The surface that this nanobody covers on phosphopantetheine adenylyltransferase, from a Spirochaetales bacterium, is built from helices, neighbouring strands and several largely polar loops.

Target sequence: MSDNNRTAMLPGSFDPPTNGHIDIIERSATLFEKLYVVVADNVQKQPLFTPVERMEMLRTILAEHKNIEVVSYQGLVVDFARTHGVGVMIRGVRALVDFGYEFELAMTNKQLNPDLEVLFMPTSPQFFQLRSSAIKEMAAYGADISPMVPPLVVEMMRKRIKLLTL

Starting nanobody: QVQLQESGGGLVQAGGSLRLSCAASGTILSLISMGWYRQAPGKQREWVAGISTGGKTYYADFVKGRFTISRDNAKNTVFLQMNSLKPEDTAVYYCNRLPQVEDDEPGPWGKGTQVTVSS

A model of the two together, with the target as the first chain:
Amino acid sequence: MSDNNRTAMLPGSFDPPTNGHIDIIERSATLFEKLYVVVADNVQKQPLFTPVERMEMLRTILAEHKNIEVVSYQGLVVDFARTHGVGVMIRGVRALVDFGYEFELAMTNKQLNPDLEVLFMPTSPQFFQLRSSAIKEMAAYGADISPMVPPLVVEMMRKRIKLLTL
Amino acid sequence: QVQLQESGGGLVQAGGSLRLSCAASGTILSLISMGWYRQAPGKQREWVAGISTGGKTYYADFVKGRFTISRDNAKNTVFLQMNSLKPEDTAVYYCNRLPQVEDDEPGPWGKGTQVTVSS
Repeated sequence: MSDNNRTAMLPGSFDPPTNGHIDIIERSATLFEKLYVVVADNVQKQPLFTPVERMEMLRTILAEHKNIEVVSYQGLVVDFARTHGVGVMIRGVRALVDFGYEFELAMTNKQLNPDLEVLFMPTSPQFFQLRSSAIKEMAAYGADISPMVPPLVVEMMRKRIKLLTL
Repeated sequence: QVQLQESGGGLVQAGGSLRLSCAASGTILSLISMGWYRQAPGKQREWVAGISTGGKTYYADFVKGRFTISRDNAKNTVFLQMNSLKPEDTAVYYCNRLPQVEDDEPGPWGKGTQVTVSS
């Protein structure tokens, strides 16, 4: 029997990556031998950045962490976990209102794959209100987003917003 | 807006069969992994069966061998064929998506369709 609890996954849209995302990713990386940071590839959405762009931002930001592998994936959490030997899925929780959905998701995933454990990690207090949608709106109005995202993301957002306003 | 409409429930004798349908508007079901769930009075809603975008099927242990999930992409519809029904299968049945690698919230639940199995 393989002990898959040494390998975790941390899925998300990361559109764009935020300081809150990086906080949870780095904290998770200290707990596991291997961490997959899984960029969601949802064909039904219109993200600000492509999955490839999001992966490259994350790989650059997280380059110093040897046990992190950034991938994109379209499909079920449980199928990713099975094919990559993942025993733990990590979900960041920002607020109690989000927890109801996260709990229901975890219960369904557990029924689909009993060997997959779901762990919830509270967002650090200084990042409680960092949501990608709010950051996109602030950047579109020219607000300073540098406290909320890594420096690479500030530059990428500036370039992307400029292109959308041509 | 995504709208899901469950149908096909009813009253049936133990050992009987029913076929549930989940019709969708505002989304393309072939692009979404879908599932059936059920909720008996006073109990938690529980997952029953699932079908991925690639057609792989999944079943809860308590229905394996008796229920079959399927999809008709031309009709944008997901089905649950229920055979050898037991009184314990009495519940309201709902369709919704399965958990995917994304942080989206689940869509709203439909009204469901009542299945009642008499002994």

Residues are numbered sequentially along each chain, not by an antibody scheme. All structures and changes in binding come from computation, not experiment. Each candidate is made from the template, the best design so far, and its replacements are carried forward only if it improves on that design.

## Candidate 1: P99F

P99F scores far below the template. The binder's P99, in CDR3, rests against L105, T108 and N109 on a target helix. With phenylalanine there, the binder cannot be placed reliably, so no new contacts are available to explain the loss.

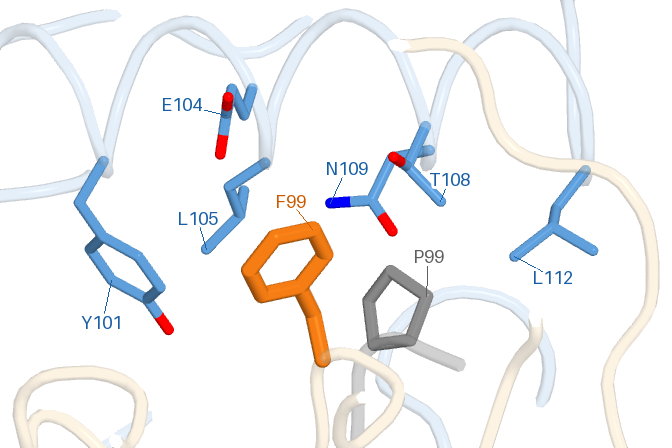
P99F beside target L105, T108 and N109, with the old side chain in gray, the new one in orange and target residues in blue. The close-ups each come from a single predicted structure, whose polar contacts are dashed; some don't hold up in repeat predictions, and the text doesn't count them.

## Candidate 2: P99T/V101P

P99T/V101P comes out behind in the prediction. The binder's V101 touches target V38, Y73 and V77 and shares a backbone hydrogen bond with target G75. Proline has no amide hydrogen and may disrupt such pairing, but the new pose is uncertain and neither replacement can be singled out.

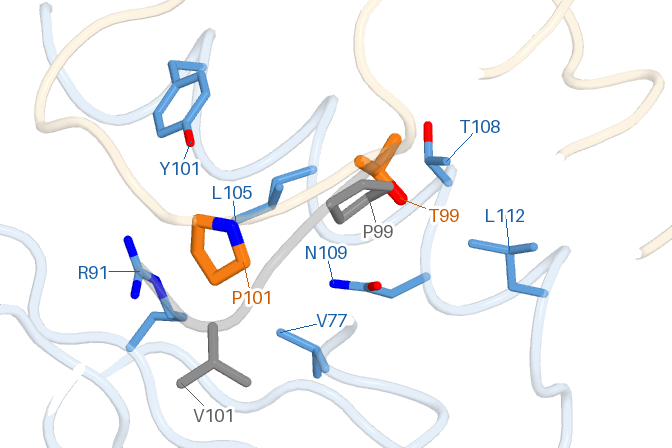
P99T/V101P laid onto the template's pose, near target V77, L105, T108 and N109.

## Candidate 3: G107V

With G107V, predicted affinity is higher, and this candidate becomes the template. Neither glycine nor valine at this CDR3 position keeps a lasting contact with the target, so the gain has no direct explanation. Valine may help by limiting the loop's flexibility.

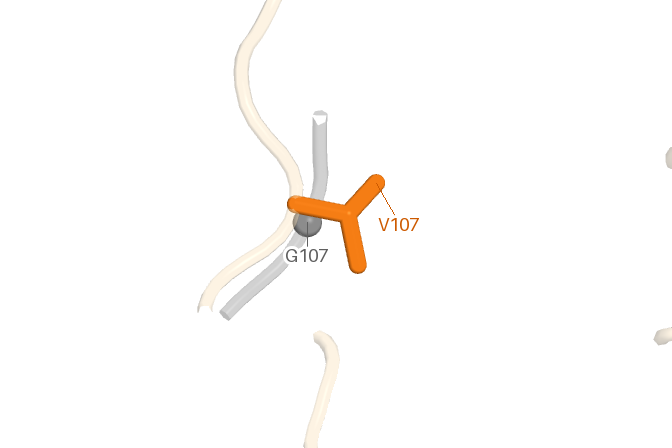
G107V, with no target residue near enough to be drawn.

## Candidate 4: L98F/P106M

L98F/P106M is greatly inferior by the score. In CDR3, F98 keeps leucine's contact with target L76 and also reaches T108 and L112, while M106 lies against target Y101 as proline does. However, the backbone hydrogen bonds from binder P99 to target V77 and from binder I28 to target Q44 disappear. The added bulk may gain nonpolar contact at the cost of backbone alignment.

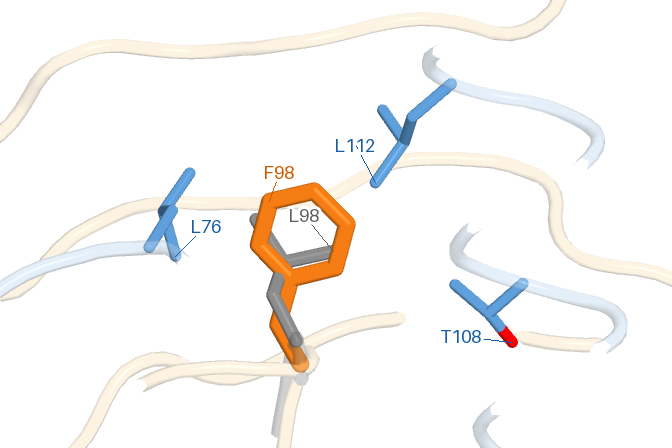
L98F among target L76, T108 and L112.

## Candidate 5: L31I/E102P

L31I/E102P scores about level with the template and is not kept. In CDR1, I31 retains leucine's contact with target Q44 but not with V43. In CDR3, P102 exchanges glutamate's hydrogen bond to target N42 for packing against A40 and N42. Hydrogen bonds from CDR1 to target Q44 also go, with little net effect.

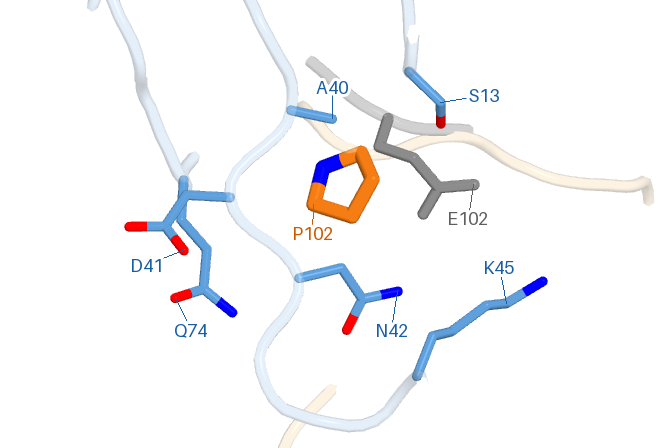
E102P near target A40, N42 and K45.

## Candidate 6: I28W/I32A

I28W/I32A leaves predicted affinity essentially unchanged, and the template stands. In CDR1, W28 keeps the backbone hydrogen bond to target Q44 and adds side-chain bonding and packing there. The small A32 nearly loses touch with Q44, and binder T27 no longer bonds to it. Gains and losses around this glutamine plausibly cancel.

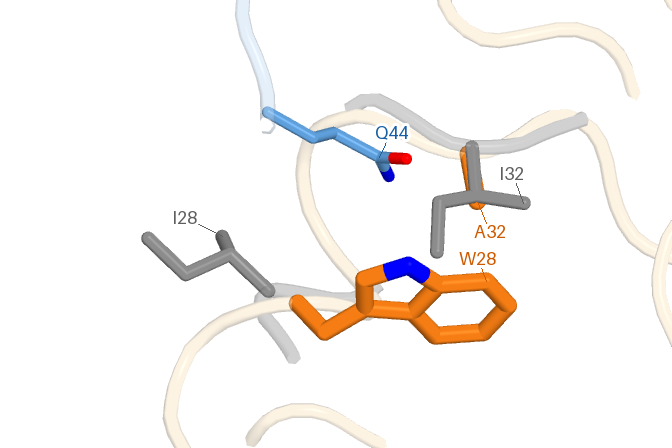
I28W/I32A beside target Q44, with the old binder laid onto the new pose.

## Candidate 7: P99F/Q100D

P99F/Q100D comes out ahead in the prediction and is carried forward. The binder shifts, and F99 reaches target V77, M89, A106 and V118, a nonpolar group well suited to an aromatic ring. It remains against target L105, keeps the backbone bond to V77 and adds one to N109. Binder position 100 moves from target G75 to L76, and framework Y37 gains a hydrogen bond to target N109.

P99F alone scores poorly in the starting design, so phenylalanine appears to depend on its context: D100, V107 or both.

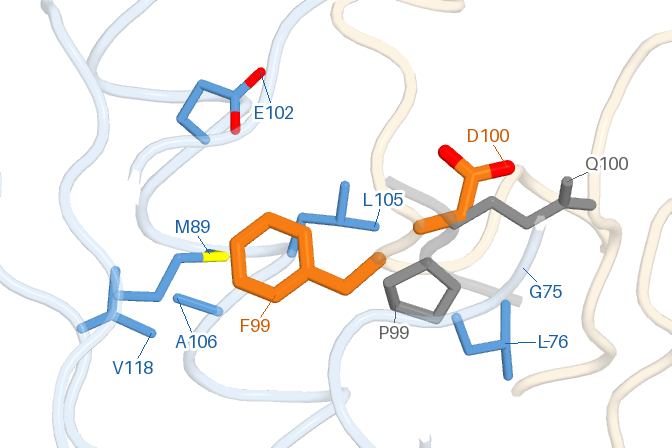
P99F/Q100D with target G75, L76, M89, L105, A106 and V118.

## Candidate 8: L98I/V101F

Predicted affinity is lower for L98I/V101F. Binder position 98 trades target L76 for L112. F101 keeps valine's neighbours, target P11, V38, A40 and Y73, and extends to others including V77 and F80. Yet its backbone bond to target G75 is lost, as is that between binder F99 and target V77, suggesting that the ring displaces the CDR3 main chain.

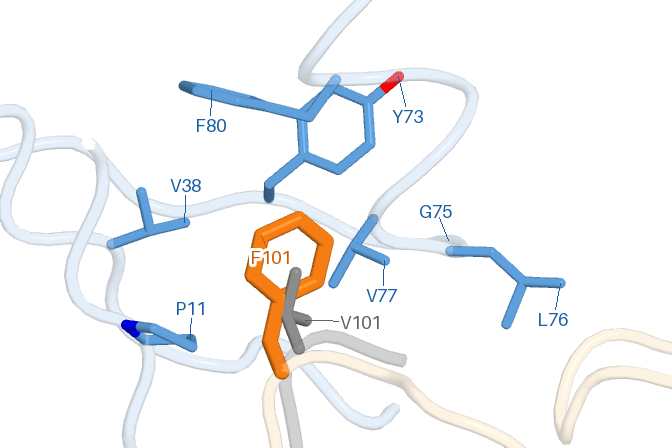
V101F among target P11, V38, Y73, G75, V77 and F80.

## Candidate 9: R97P

R97P falls far behind in the prediction. The binder's R97 lies near the like charge of target R91, but its long side chain also leans on target Y101 and L105. Proline holds neither contact, and the adjacent binder N96 loses its hydrogen bond and packing with Y101. These losses, perhaps with backbone strain, seem to outweigh any relief of repulsion.

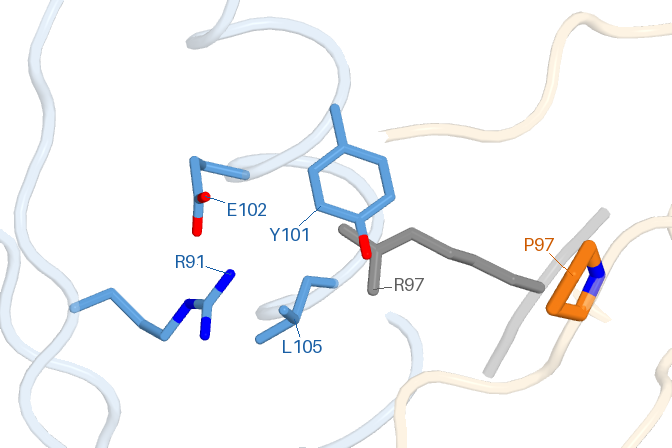
R97P near target R91, Y101 and L105.

## Candidate 10: L31I/E102P

On the present template, L31I/E102P scores far below its parent. Binder E102 now forms a salt bridge with target K45, which binder L31 also touches. Both replacements give up that lysine, proline only grazes target S13 and R94, and the pose moves. The same pair is neutral in candidate 5, probably because there it has no K45 contacts to lose.

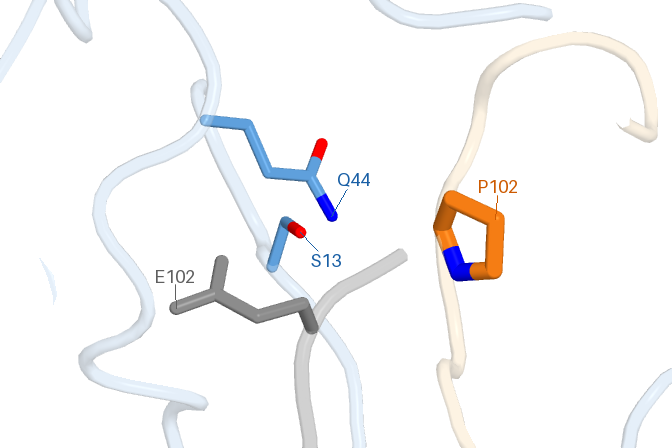
E102P near target S13 and Q44, with the old binder laid onto the new pose.

## Candidate 11: L98Y/D104N

L98Y/D104N has much lower predicted affinity. Binder N104 offers target K45 only a hydrogen bond where aspartate makes a salt bridge. Y98 spreads from target L76 to N109 and L112, while binder Y58 loses target L112 and binder W47 loses target Q111. The missing charge, crowding by the ring, or both could be responsible.

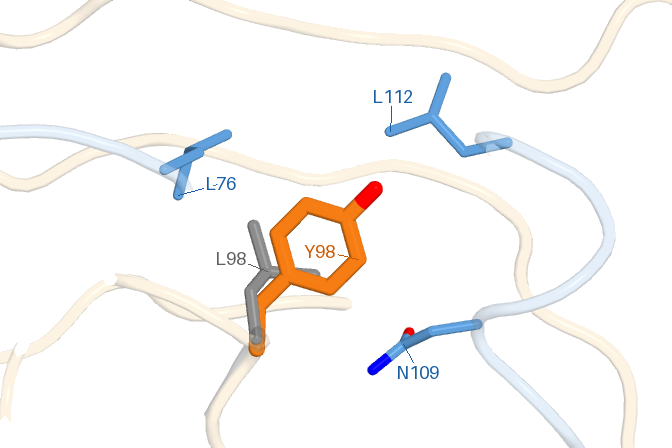
L98Y against target L76, N109 and L112.

## Candidate 12: D100I/D103H

By the score, D100I/D103H is markedly inferior. Binder I100 touches target L76 just as aspartate does. The clearer change is at binder D103, which nestles against target G12 and S13 and hydrogen-bonds to the serine's backbone and side chain, a natural setting for a carboxylate. Histidine turns instead to target Y101, the binder repositions, and framework Y37 leaves target T108 and N109. The effects of the two replacements cannot be separated.

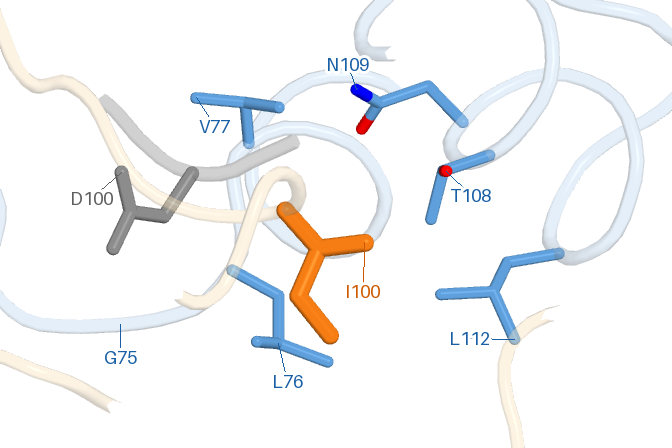
D100I near target G75, L76 and V77.

## Candidate 13: R97Y/F99L

R97Y/F99L comes out roughly even in the prediction and is not adopted. In an altered pose, binder position 97 leaves target Y101, L105 and the repelling R91 for K45. L99 gives up phenylalanine's backbone bonds and its contacts around target M89, lying instead against L76, V78, T108, N109 and L112. New CDR1 contacts with target Q44 may help to compensate.

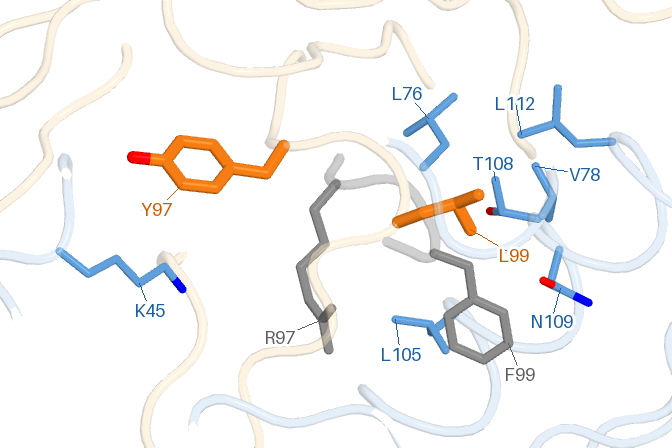
R97Y/F99L with target K45, L76, V78, T108, N109 and L112.

## Candidate 14: K56I/V107G

K56I/V107G scores far below the template. K56, in CDR2, forms a salt bridge with target D79 that isoleucine cannot make. Binder V107 by now has a backbone hydrogen bond to target Y101, which a flexible glycine might loosen. Both explanations are tentative, since the candidate has no dependable pose.

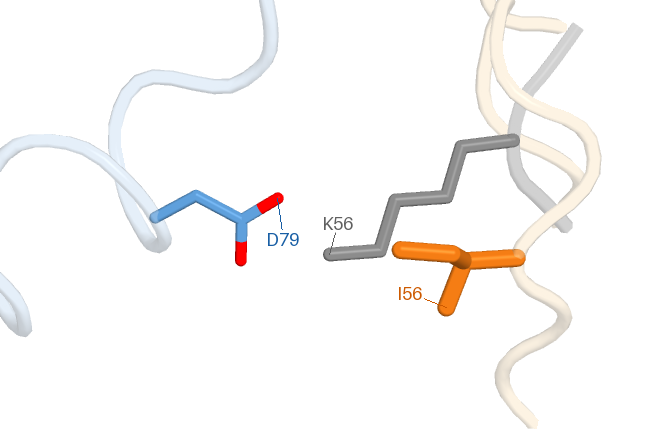
K56I beside target D79.

## Candidate 15: L31I/L98I

L31I/L98I is superior by the score and becomes the template. Binder I31 stays against target Q44 and K45 and adds a backbone hydrogen bond to N42. Binder I98 keeps target L76 while reaching L112, and binder V101 gains contact with target V77, although binder T53 loses its bond to target Q74. Changing the branching without adding volume appears to refine the fit, with the credit unresolved between the two sites.

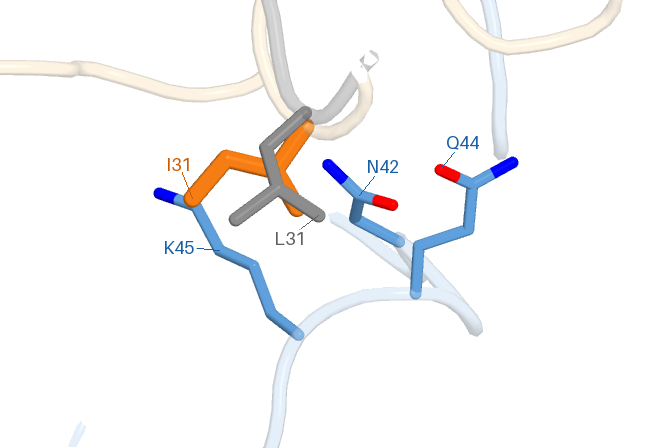
L31I beside target N42, Q44 and K45.

## Candidate 16: V101F

V101F lowers predicted affinity. The ring keeps valine's packing partners and adds target M9, G75, L76 and F80. As in candidate 8, however, the backbone bonds from binder positions 101 and 99 to target G75 and V77 are lost. Here the replacement acts alone, which supports the inference that this pairing is worth more than the extra nonpolar contact.

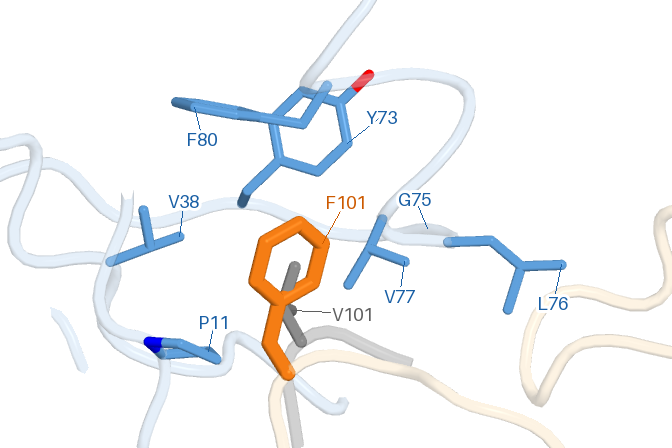
V101F surrounded by target P11, V38, Y73, G75, L76, V77 and F80.

## What the target asks of a binder

The best design overall is candidate 15, which carries L31I/L98I/P99F/Q100D/G107V. It scores far above the starting nanobody, and its interface is predicted with moderate confidence.

Final sequence: QVQLQESGGGLVQAGGSLRLSCAASGTILSIISMGWYRQAPGKQREWVAGISTGGKTYYADFVKGRFTISRDNAKNTVFLQMNSLKPEDTAVYYCNRIFDVEDDEPVPWGKGTQVTVSS

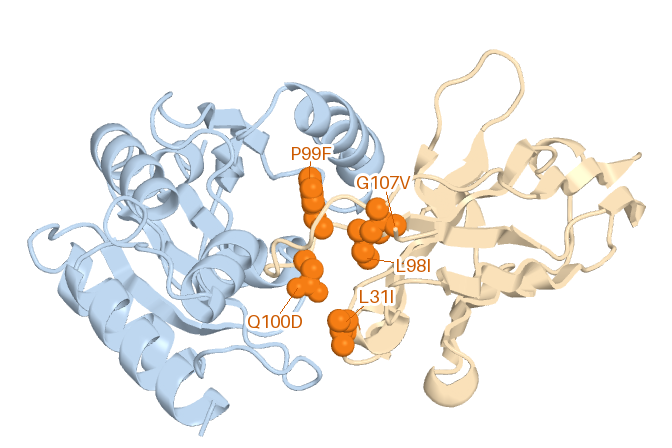
The whole final complex, with the target in pale blue, the binder in pale orange and side chains that differ from the start as orange spheres.

The predictions favor a CDR3 that pairs its backbone with target G12, G75 and V77 and carries nonpolar side chains sized to preserve that pairing. In the binder, this means a compact valine at 101, an aliphatic residue at 98, and phenylalanine at 99, accompanied by D100 and V107, reaching toward target M89 and A106. Binder R97 lies along target Y101 and L105, while framework Y37 and W47 cover the same helix farther on.

Around this core, the predictions favor complementary polar groups: acids at binder 102 and 104 for target K45, aspartate at binder 103 beside target G12, and lysine at binder 56 for target D79. These preferences rest on paired replacements and are less certain. CDR1 appears more tolerant, with I31 fitting against the target's Q44 loop.

The changes to avoid are proline at binder 97, phenylalanine at 101 and, probably, aromatic rings at 98 or removal of the salt bridges. On this surface, a larger side chain that touches more of the target tends to score lower when backbone pairing is lost in exchange.